A minibinder against a Hyphomicrobiales glutathione S-transferase domain protein

The surface covered by the binder ran from a helix bearing acidic and hydrophobic side chains, across a short loop, to an exposed strand. It belonged to our target, a glutathione S-transferase domain protein from Hyphomicrobiales, and the binder was a helical miniprotein of 78 residues. All the structures and binding outcomes were computed, and none was tested by experiment.

Target sequence: MKRARLRSSFGASEAAEFSSLVPYIVYKICSADEWRTAEERGEFDGNPDDERDGFVHLSNADQVEGTLEKHFAGRKDLVLIGFDADALPSLRWEPSRRGEMFPHHYGSLPLAAVFSVEPITAPDDGEAAEEA

Starting binder: QSVREEVEEFIEEIKEKEKVANPATRKFLERLRKEVEKVREMSSEEEMEEKLEFYQEIEEEQLEAAGPYGEELRKLRQ

Computed backbone of the complex, before any changes:
């Protein structure tokens, strides 16, 4: 609410200044174990799906819940990691099969780009099924 | 306390947070501090106060968005 109100109260000049100051954050969801390994190595190499596809799958903020429901339902040991997009050298927004644009990073995610790390839990399988 | 003193106090608080922030948050704080430093050069104290409030709101919102990393920084005091 505060973020939306702050943004909506800006004139054009203030909105441009706000946008130039704040980081744009893209998110990775992974297990706590995967994140611990990345912390020890200094970078996140991706999960098996990322390795298969050749890039690290990321989400915009409004895509996180959908990703949790589709790919992580019932999981408890998850971490939500926010990355400063400007610190990701090979970031591209590319369409999914349905045309929605998702952020993809071609290469490991450097820990220097991490803005936030939060433990999270995915919705239970029953909860996700009911919203479909 | 004068608006100019408030501007200097805010700059110093940002510098203290920069010392302990993670790299991405430090990058944001550094950009913010540079913009706040430009407020020193304003002649109108009313305009200075408006800009100071604008930047303080931005800092609070972004540190809140940083979750645990930002929460630790919000607790820092001079």
């Amino acid at each position: 609410m505060k973020r939306a109100r702050l943004r909506s109260s800006f004139g054009a000049s203030e909105a441009a200044e706000f946008s130039s100051l704040v980081p744009y954050i893209v998110y990775k969801i992974c297990s706590a174990d995967e994140w611990r390994t990345a912390e020890e190595r200094g970078e996140f190499d991706g999960n098996p799906d990322d390795e298969r596809d050749g890039f690290v799958h990321l989400s915009n903020a409004d895509q996180v819940e959908g990703t949790l429901e589709k790919h992580f339902a019932g999981r408890k040991d998850l971490v939500l990691i926010g990355f400063d997009a400007d610190a990701l050298p090979s970031l591209r927004w590319e369409p999914s099969r349905r045309g929605e644009m998702f952020p993809h990073h071609y290469g490991s995610l450097p820990l220097a780009a991490v803005f936030s790390v939060e433990p999270i839990t995915a919705p239970d399988d029953g909860e996700a099924a009911e919203e479909a | 306390q004068s608006v100019r003193e408030e501007v200097e106090e805010f700059i110093e608080e940002i510098k203290e947070k920069e010392k302990v922030a993670n790299p991405a948050t430090r990058k944001f704080l550094e950009r913010l501090r540079k913009e706040v430093e430009k407020v020193r050069e304003m002649s109108s104290e009313e305009e200075m106060e408006e800009k100071l409030e604008f930047y303080q709101e931005i800092e609070e919102e972004q540190l809140e968005a940083a979750g645990p990393y930002g929460e630790e920084l919000r607790k820092l005091r001079q």

At the outset, the binder's second and third helices lay across the target's Phe18, Leu21, Val22 and Phe115, with salt bridges to its Glu17 and Asp84 on either side. Each trial changed two binder residues in the running best, initially this starting design. Throughout, mutated residues are the binder's, and the partners they touch are the target's.

Trial 1. We began with Ala24→Phe in helix 2 and Glu61→Tyr in helix 3. The alanine had rested on Phe115, while the glutamate grazed Phe18. The predicted effect on binding was negative. The variant could not be placed reliably on the target, so crowding at position 24 was only a possible explanation.

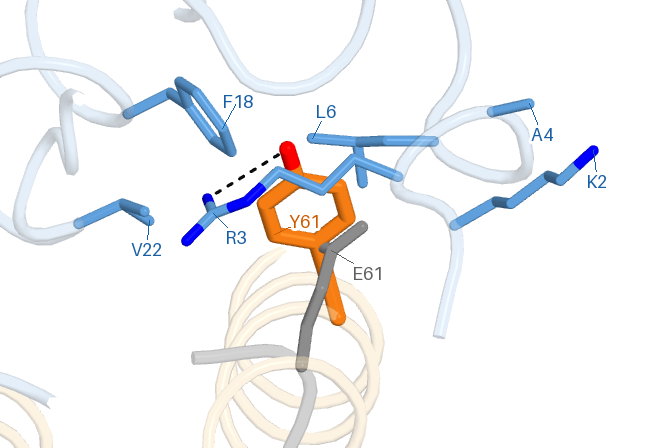
Glu61→Tyr near target Leu6, Phe18 and Val22, with the old side chain gray, the new one orange and target residues blue. These views use one predicted model apiece and draw its polar contacts as dashes; the text goes by what most predictions agree on, which may be fewer bonds.

Trial 2. Phe54→Leu and Gln62→Leu both changed helix 3, where the phenylalanine had covered Phe10, Glu14 and Glu17, and the glutamine met Val22. Modelled engagement of the target persisted essentially unchanged, and neither mutation was kept. Leu54 now touched Phe18, and Leu62 reached the target's Pro23 and Phe115, so gains and losses in packing may have cancelled.

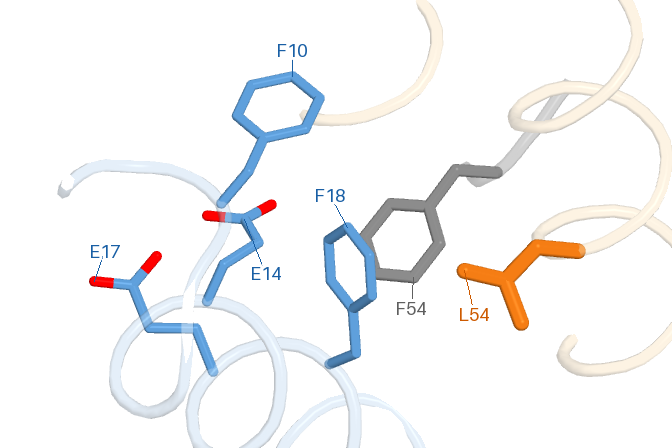
Phe54→Leu with target Phe10, Glu14, Glu17 and Phe18.

Trial 3. Glu61→Leu came with Tyr69→Leu. Glu61 had only brushed Phe18, but Tyr69, in helix 4, lay along Val114 through Val117. When evaluated, the pair was predicted to hurt binding. No dependable pose emerged; perhaps leucine covered the strand less well than a broad ring.

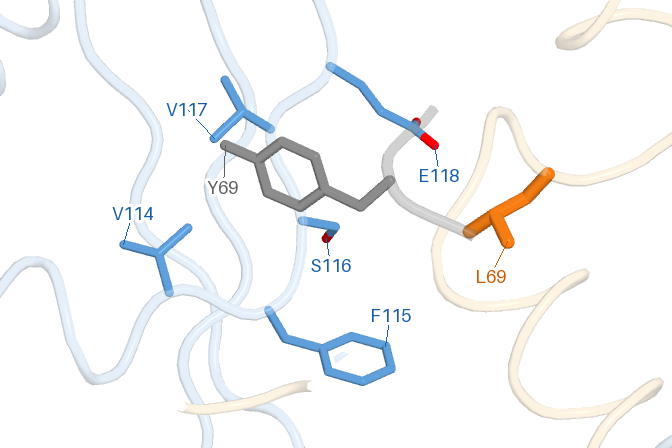
Tyr69→Leu with target Val114 through Glu118.

Trial 4. Glu60→Gln changed a helix 3 residue with no steady partner, and Ala66→Arg changed one that sat against Phe115. The computed effect on binding was strongly negative. The binder's placement became uncertain, plausibly because a long, charged side chain did not fit where a methyl group had.

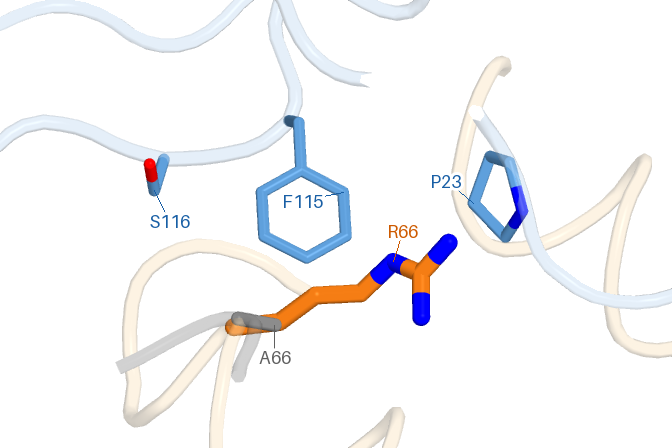
Ala66→Arg with target Pro23, Phe115 and Ser116.

Trial 5. Ala24→Ser and Ala66→Lys replaced two alanines that both leaned on Phe115. Predicted engagement waned sharply, leaving no trustworthy pose. Polar groups probably suited that aromatic ring poorly, although the two mutations could not be judged separately.

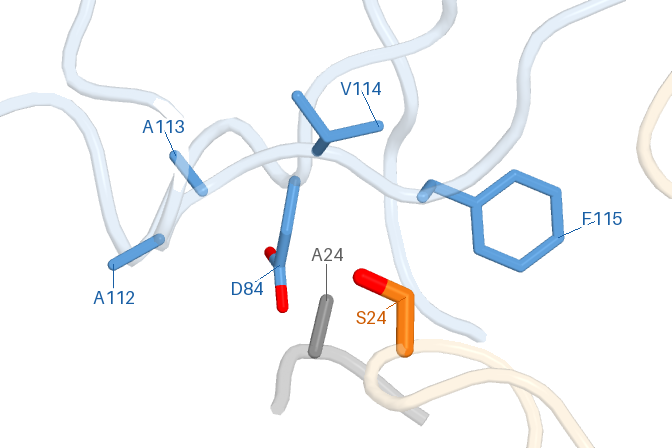
Ala24→Ser with target Asp84 and Ala112 through Phe115.

Trial 6. Leu32→Ile, in helix 2, accompanied Phe54→Met. The leucine had skimmed Leu21, and the phenylalanine spanned Phe10, Glu14 and Glu17. In the computed evaluation, these mutations hurt binding. Ile32 settled against Leu21, but Met54 retained only Glu14, suggesting that the lost coverage outweighed the gain.

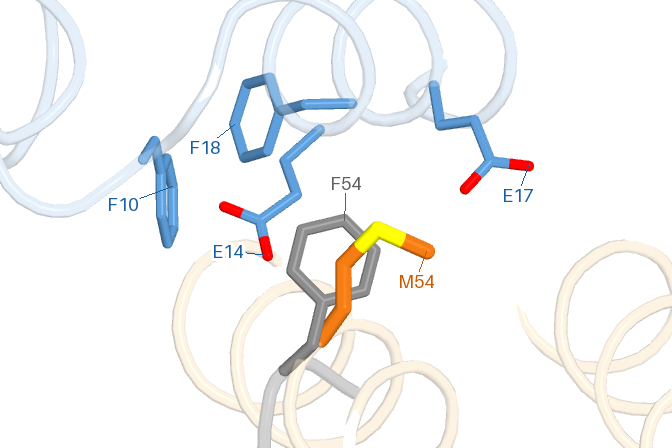
Phe54→Met with target Phe10, Glu14, Glu17 and Phe18.

Trial 7. Pro23→Asp and Ala24→Met altered the start of helix 2, which had touched Ala112 and Phe115. The expected effect on binding was strongly negative. The complex was too uncertain to read, but added charge and bulk may have spoiled a close fit.

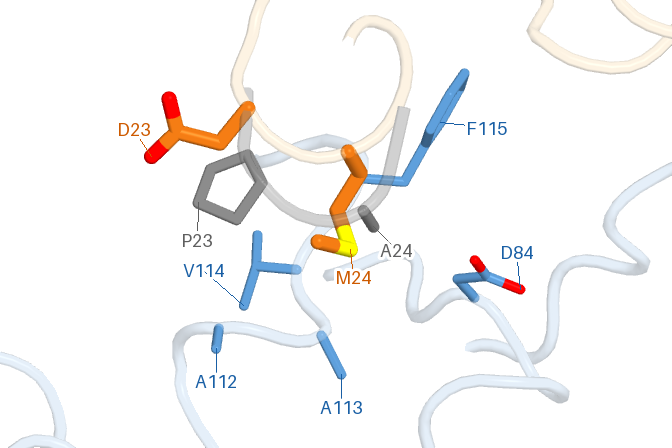
Pro23→Asp and Ala24→Met with target Asp84 and Ala112 through Phe115.

Trial 8. Phe54→Asn replaced the ring lying over Phe10, Glu14 and Glu17, and Ala66→Arg replaced the methyl against Phe115. Modelled engagement fell steeply, and no reliable arrangement was found. Polar substitutions had presumably disturbed packing at both ends of the interface.

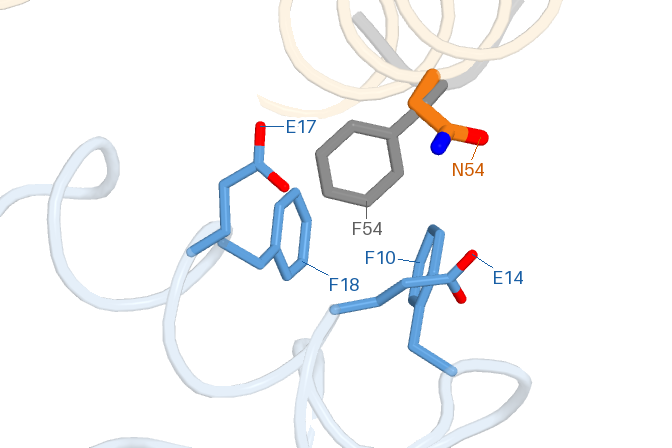
Phe54→Asn with target Phe10, Glu14, Glu17 and Phe18.

Trial 9. Thr25→Gln in helix 2 was paired with Pro68→Glu in helix 4. The threonine had scarcely reached Phe115, and the proline just grazed Val117 and Glu118. On evaluation, the pair was predicted to help binding greatly, and both mutations entered the running best. Gln25 lay against Phe115 and hydrogen-bonded to its backbone. Backbone hydrogen bonds also joined binder Glu68 to target Val117, and binder Ala24 to target Ala112. Removing proline frees a backbone NH, which may have helped, though neither mutation was tested alone.

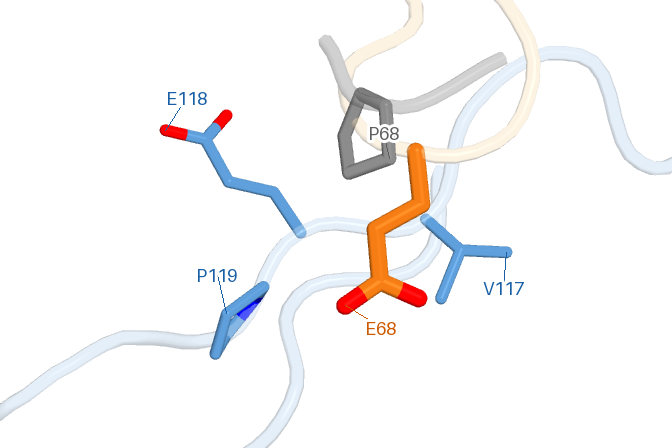
Pro68→Glu with target Val117, Glu118 and Pro119.

Trial 10. On that new background came Ala24→Glu and Phe28→His. Besides its bond to Ala112, the alanine had touched Ala113 and Phe115; the phenylalanine, in helix 2, nestled among target Leu21, Val22, Pro23 and Phe115. The predicted effect was negative. The binder shifted, and His28 hydrogen-bonded to Asp84 but left Leu21 and Val22. Glu24 also lay near Asp84, so charge repulsion and lost packing were both plausible causes.

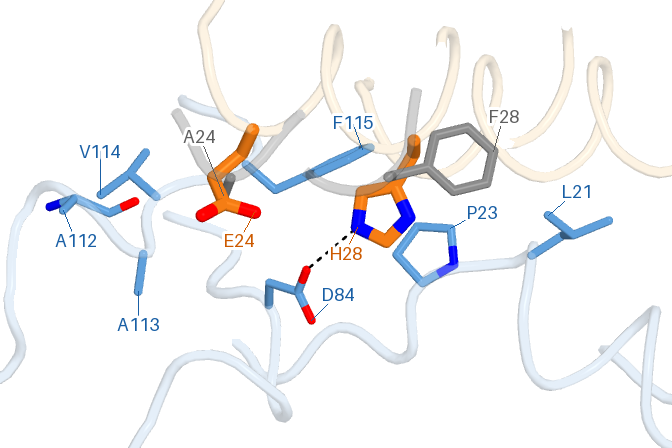
Ala24→Glu and Phe28→His with target Leu21, Pro23, Asp84 and Phe115.

Trial 11. Glu61→Asp shortened a side chain now resting on Leu6, and Glu68→Leu replaced the residue bonded to the backbone of Val117. Computed engagement waned. Asp61 gained a salt bridge to Arg3, but Leu68 made no steady contact. Leucine also has a backbone NH, so merely lacking proline seemed insufficient to hold position 68 on the strand.

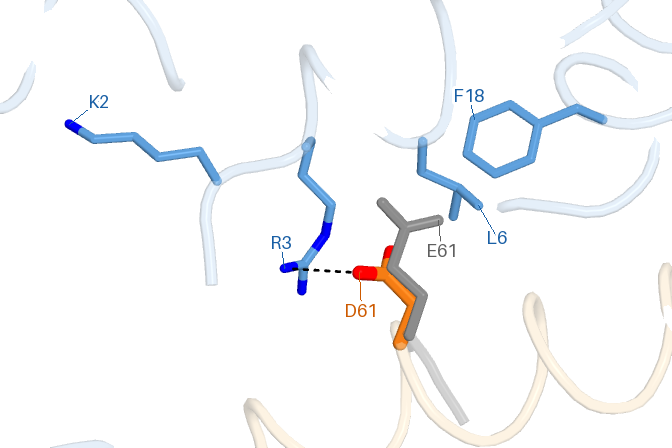
Glu61→Asp with target Lys2, Arg3, Leu6 and Phe18.

Trial 12. Lys27→His and Phe28→Ile changed neighbours in helix 2, one salt-bridged to Asp84, the other set between target Leu21 through Pro23 and Phe115. The evaluation predicted that they hurt binding badly. No credible pose remained. Histidine, shorter and mostly neutral, probably could not sustain the salt bridge, and isoleucine may have underfilled the ring's space.

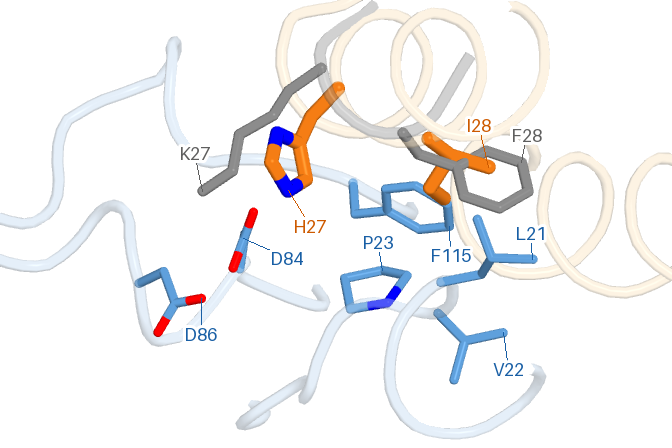
Lys27→His and Phe28→Ile with target Leu21, Pro23, Asp84 and Phe115.

Trial 13. Asn22→Lys came with Ile58→Val. The asparagine, in a loop, had hydrogen-bonded to the backbones of Leu111 and Val114, while the isoleucine in helix 3 met Phe18. The modelled effect was negative. Lys22 lay against Val114, Phe115 and Val117, and Val58 against Phe18 and Leu21. However, the binder moved, losing its Lys27 salt bridge and Gln25 hydrogen bond, which likely cost more than the packing returned.

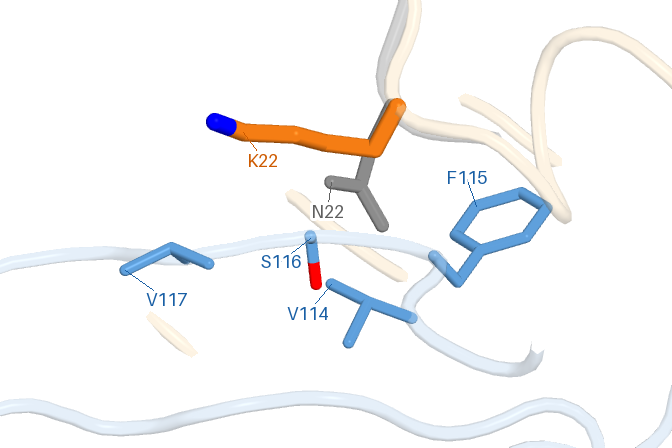
Asn22→Lys with target Val114 through Val117.

Trial 14. Ala24→Trp replaced the alanine beside Ala112, Ala113 and Phe115, and Glu61→Met replaced the glutamate on Leu6. Predicted engagement waned drastically. Trp24 reached target Val22, Pro23, Ile25 and Phe115, and Met61 found Arg7 and Phe18, but the binder slid and its Asn22 lost its hydrogen bonds. The large ring may have fitted only by displacing its neighbours.

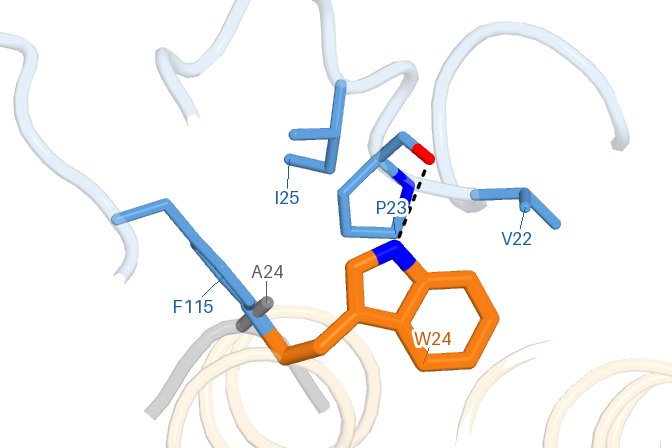
Ala24→Trp with target Val22, Pro23, Ile25 and Phe115.

Trial 15. Arg31→Val, in helix 2, joined Glu61→Ile. The arginine had lain on Leu21 and hydrogen-bonded to its backbone, and the glutamate touched Leu6. Evaluated together, they severely hurt predicted binding. In a shifted pose, Val31 hardly reached Leu21, while Ile61 met Phe18. Those contacts did not readily explain so large a drop, since trial 2 had lost the same arginine bond without net harm.

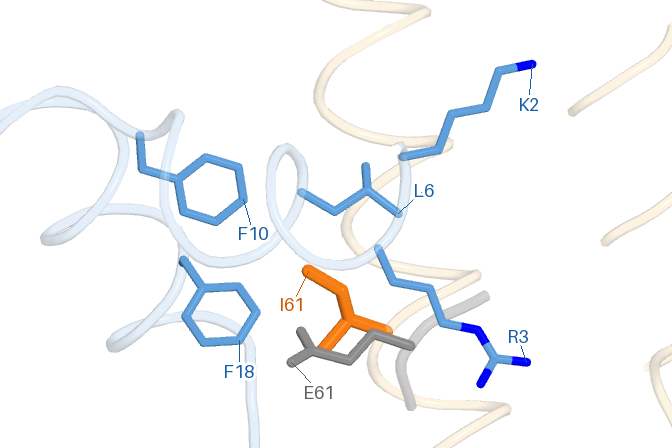
Glu61→Ile with target Arg3, Leu6, Phe10 and Phe18.

Trial 16. Gln25→Met and Gln62→Leu replaced two glutamines touching Phe115, the first also bonded to its backbone and the second also meeting Val22. The predicted effect was positive, and both were carried into the running best. Met25 stayed on Phe115 without the hydrogen bond, Leu62 moved to target Pro23, and the binder's Ile58 and Ala65 picked up Leu21 and Phe115, respectively. Nonpolar side chains apparently suited this greasy patch, though Gln62→Leu had brought no net gain alongside Phe54→Leu.

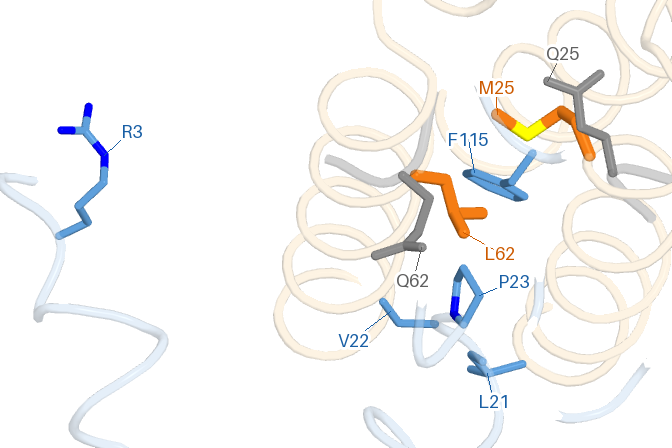
Gln25→Met and Gln62→Leu with target Leu21, Val22, Pro23 and Phe115.

Trial 17. Phe28→Tyr added a hydroxyl to the ring among target Leu21 through Pro23, Asp84 and Phe115, while Glu71→Ala trimmed a helix 4 residue with no steady partner. Expected engagement persisted about unchanged, and the running best stood. Tyr28 kept the packing and hydrogen-bonded to Asp84, perhaps only repaying the cost of taking those groups out of water.

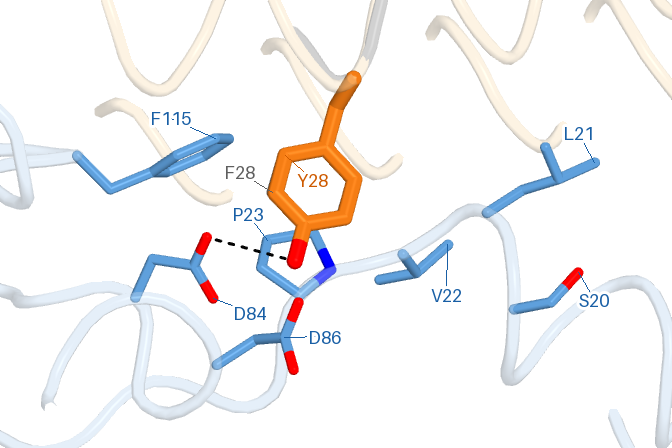
Phe28→Tyr with target Leu21, Val22, Pro23, Asp84 and Phe115.

Trial 18. Asn22→Pro replaced the loop residue bonded to the backbone of Val114, and Ala65→Arg replaced a helix 3 methyl on Phe115. By the computed evaluation, the pair neither helped nor hurt binding appreciably, and it was not kept. Pro22 merely brushed Val114 and Phe115, but Arg65 stretched over target Val22, Ile25 and Phe115 and hydrogen-bonded to the backbone of target Pro23, possibly compensating.

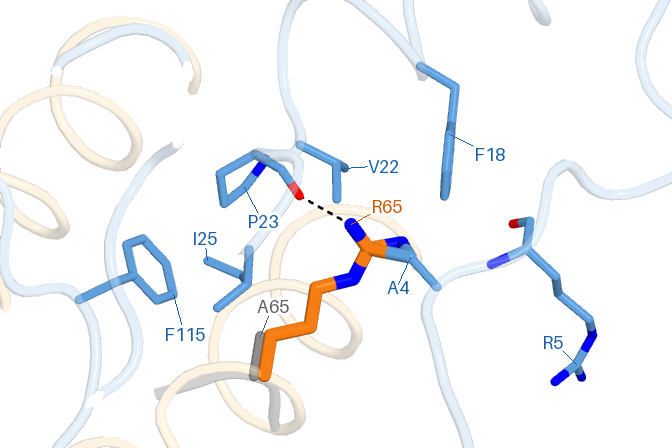
Ala65→Arg with target Val22, Pro23, Ile25 and Phe115.

The best design overall came from trial 16. It carried Thr25→Met, Gln62→Leu and Pro68→Glu, had a confidently modelled interface, and was predicted to bind far better than the start.

Final binder: QSVREEVEEFIEEIKEKEKVANPAMRKFLERLRKEVEKVREMSSEEEMEEKLEFYQEIEEELLEAAGEYGEELRKLRQ

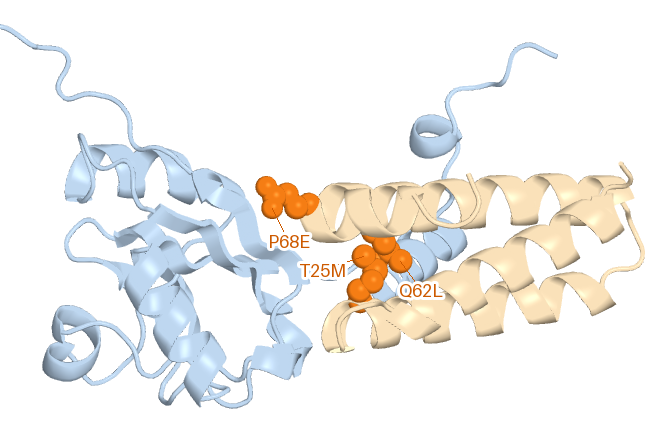
The final complex, with the target pale blue, the binder pale orange and side chains that differ from the start as orange spheres.

So what did this target want? The predictions favored a nonpolar cradle around its Phe115 and Leu21 through Pro23, built from the binder's small Ala24 and Ala66, hydrophobic Met25 and Leu62, and phenylalanine or tyrosine at 28. Binder Phe54, Tyr55 and Ile58 covered the target's helix, while binder Lys27 and Lys51 paired with Asp84 and Glu17. Along the target's strand, the favored design laid down Tyr69 and Glu68, the latter ending with a backbone hydrogen bond to Glu118 despite their like charges.

The predictions disfavored variants with larger residues at binder position 24, long positive side chains at 66, or replacements for Glu61, as well as the one that changed Lys27 and Phe28 together. Because mutations always came in pairs, these preferences remained inferences about individual positions. New contacts seldom paid off in the models when they came at the expense of the existing fit.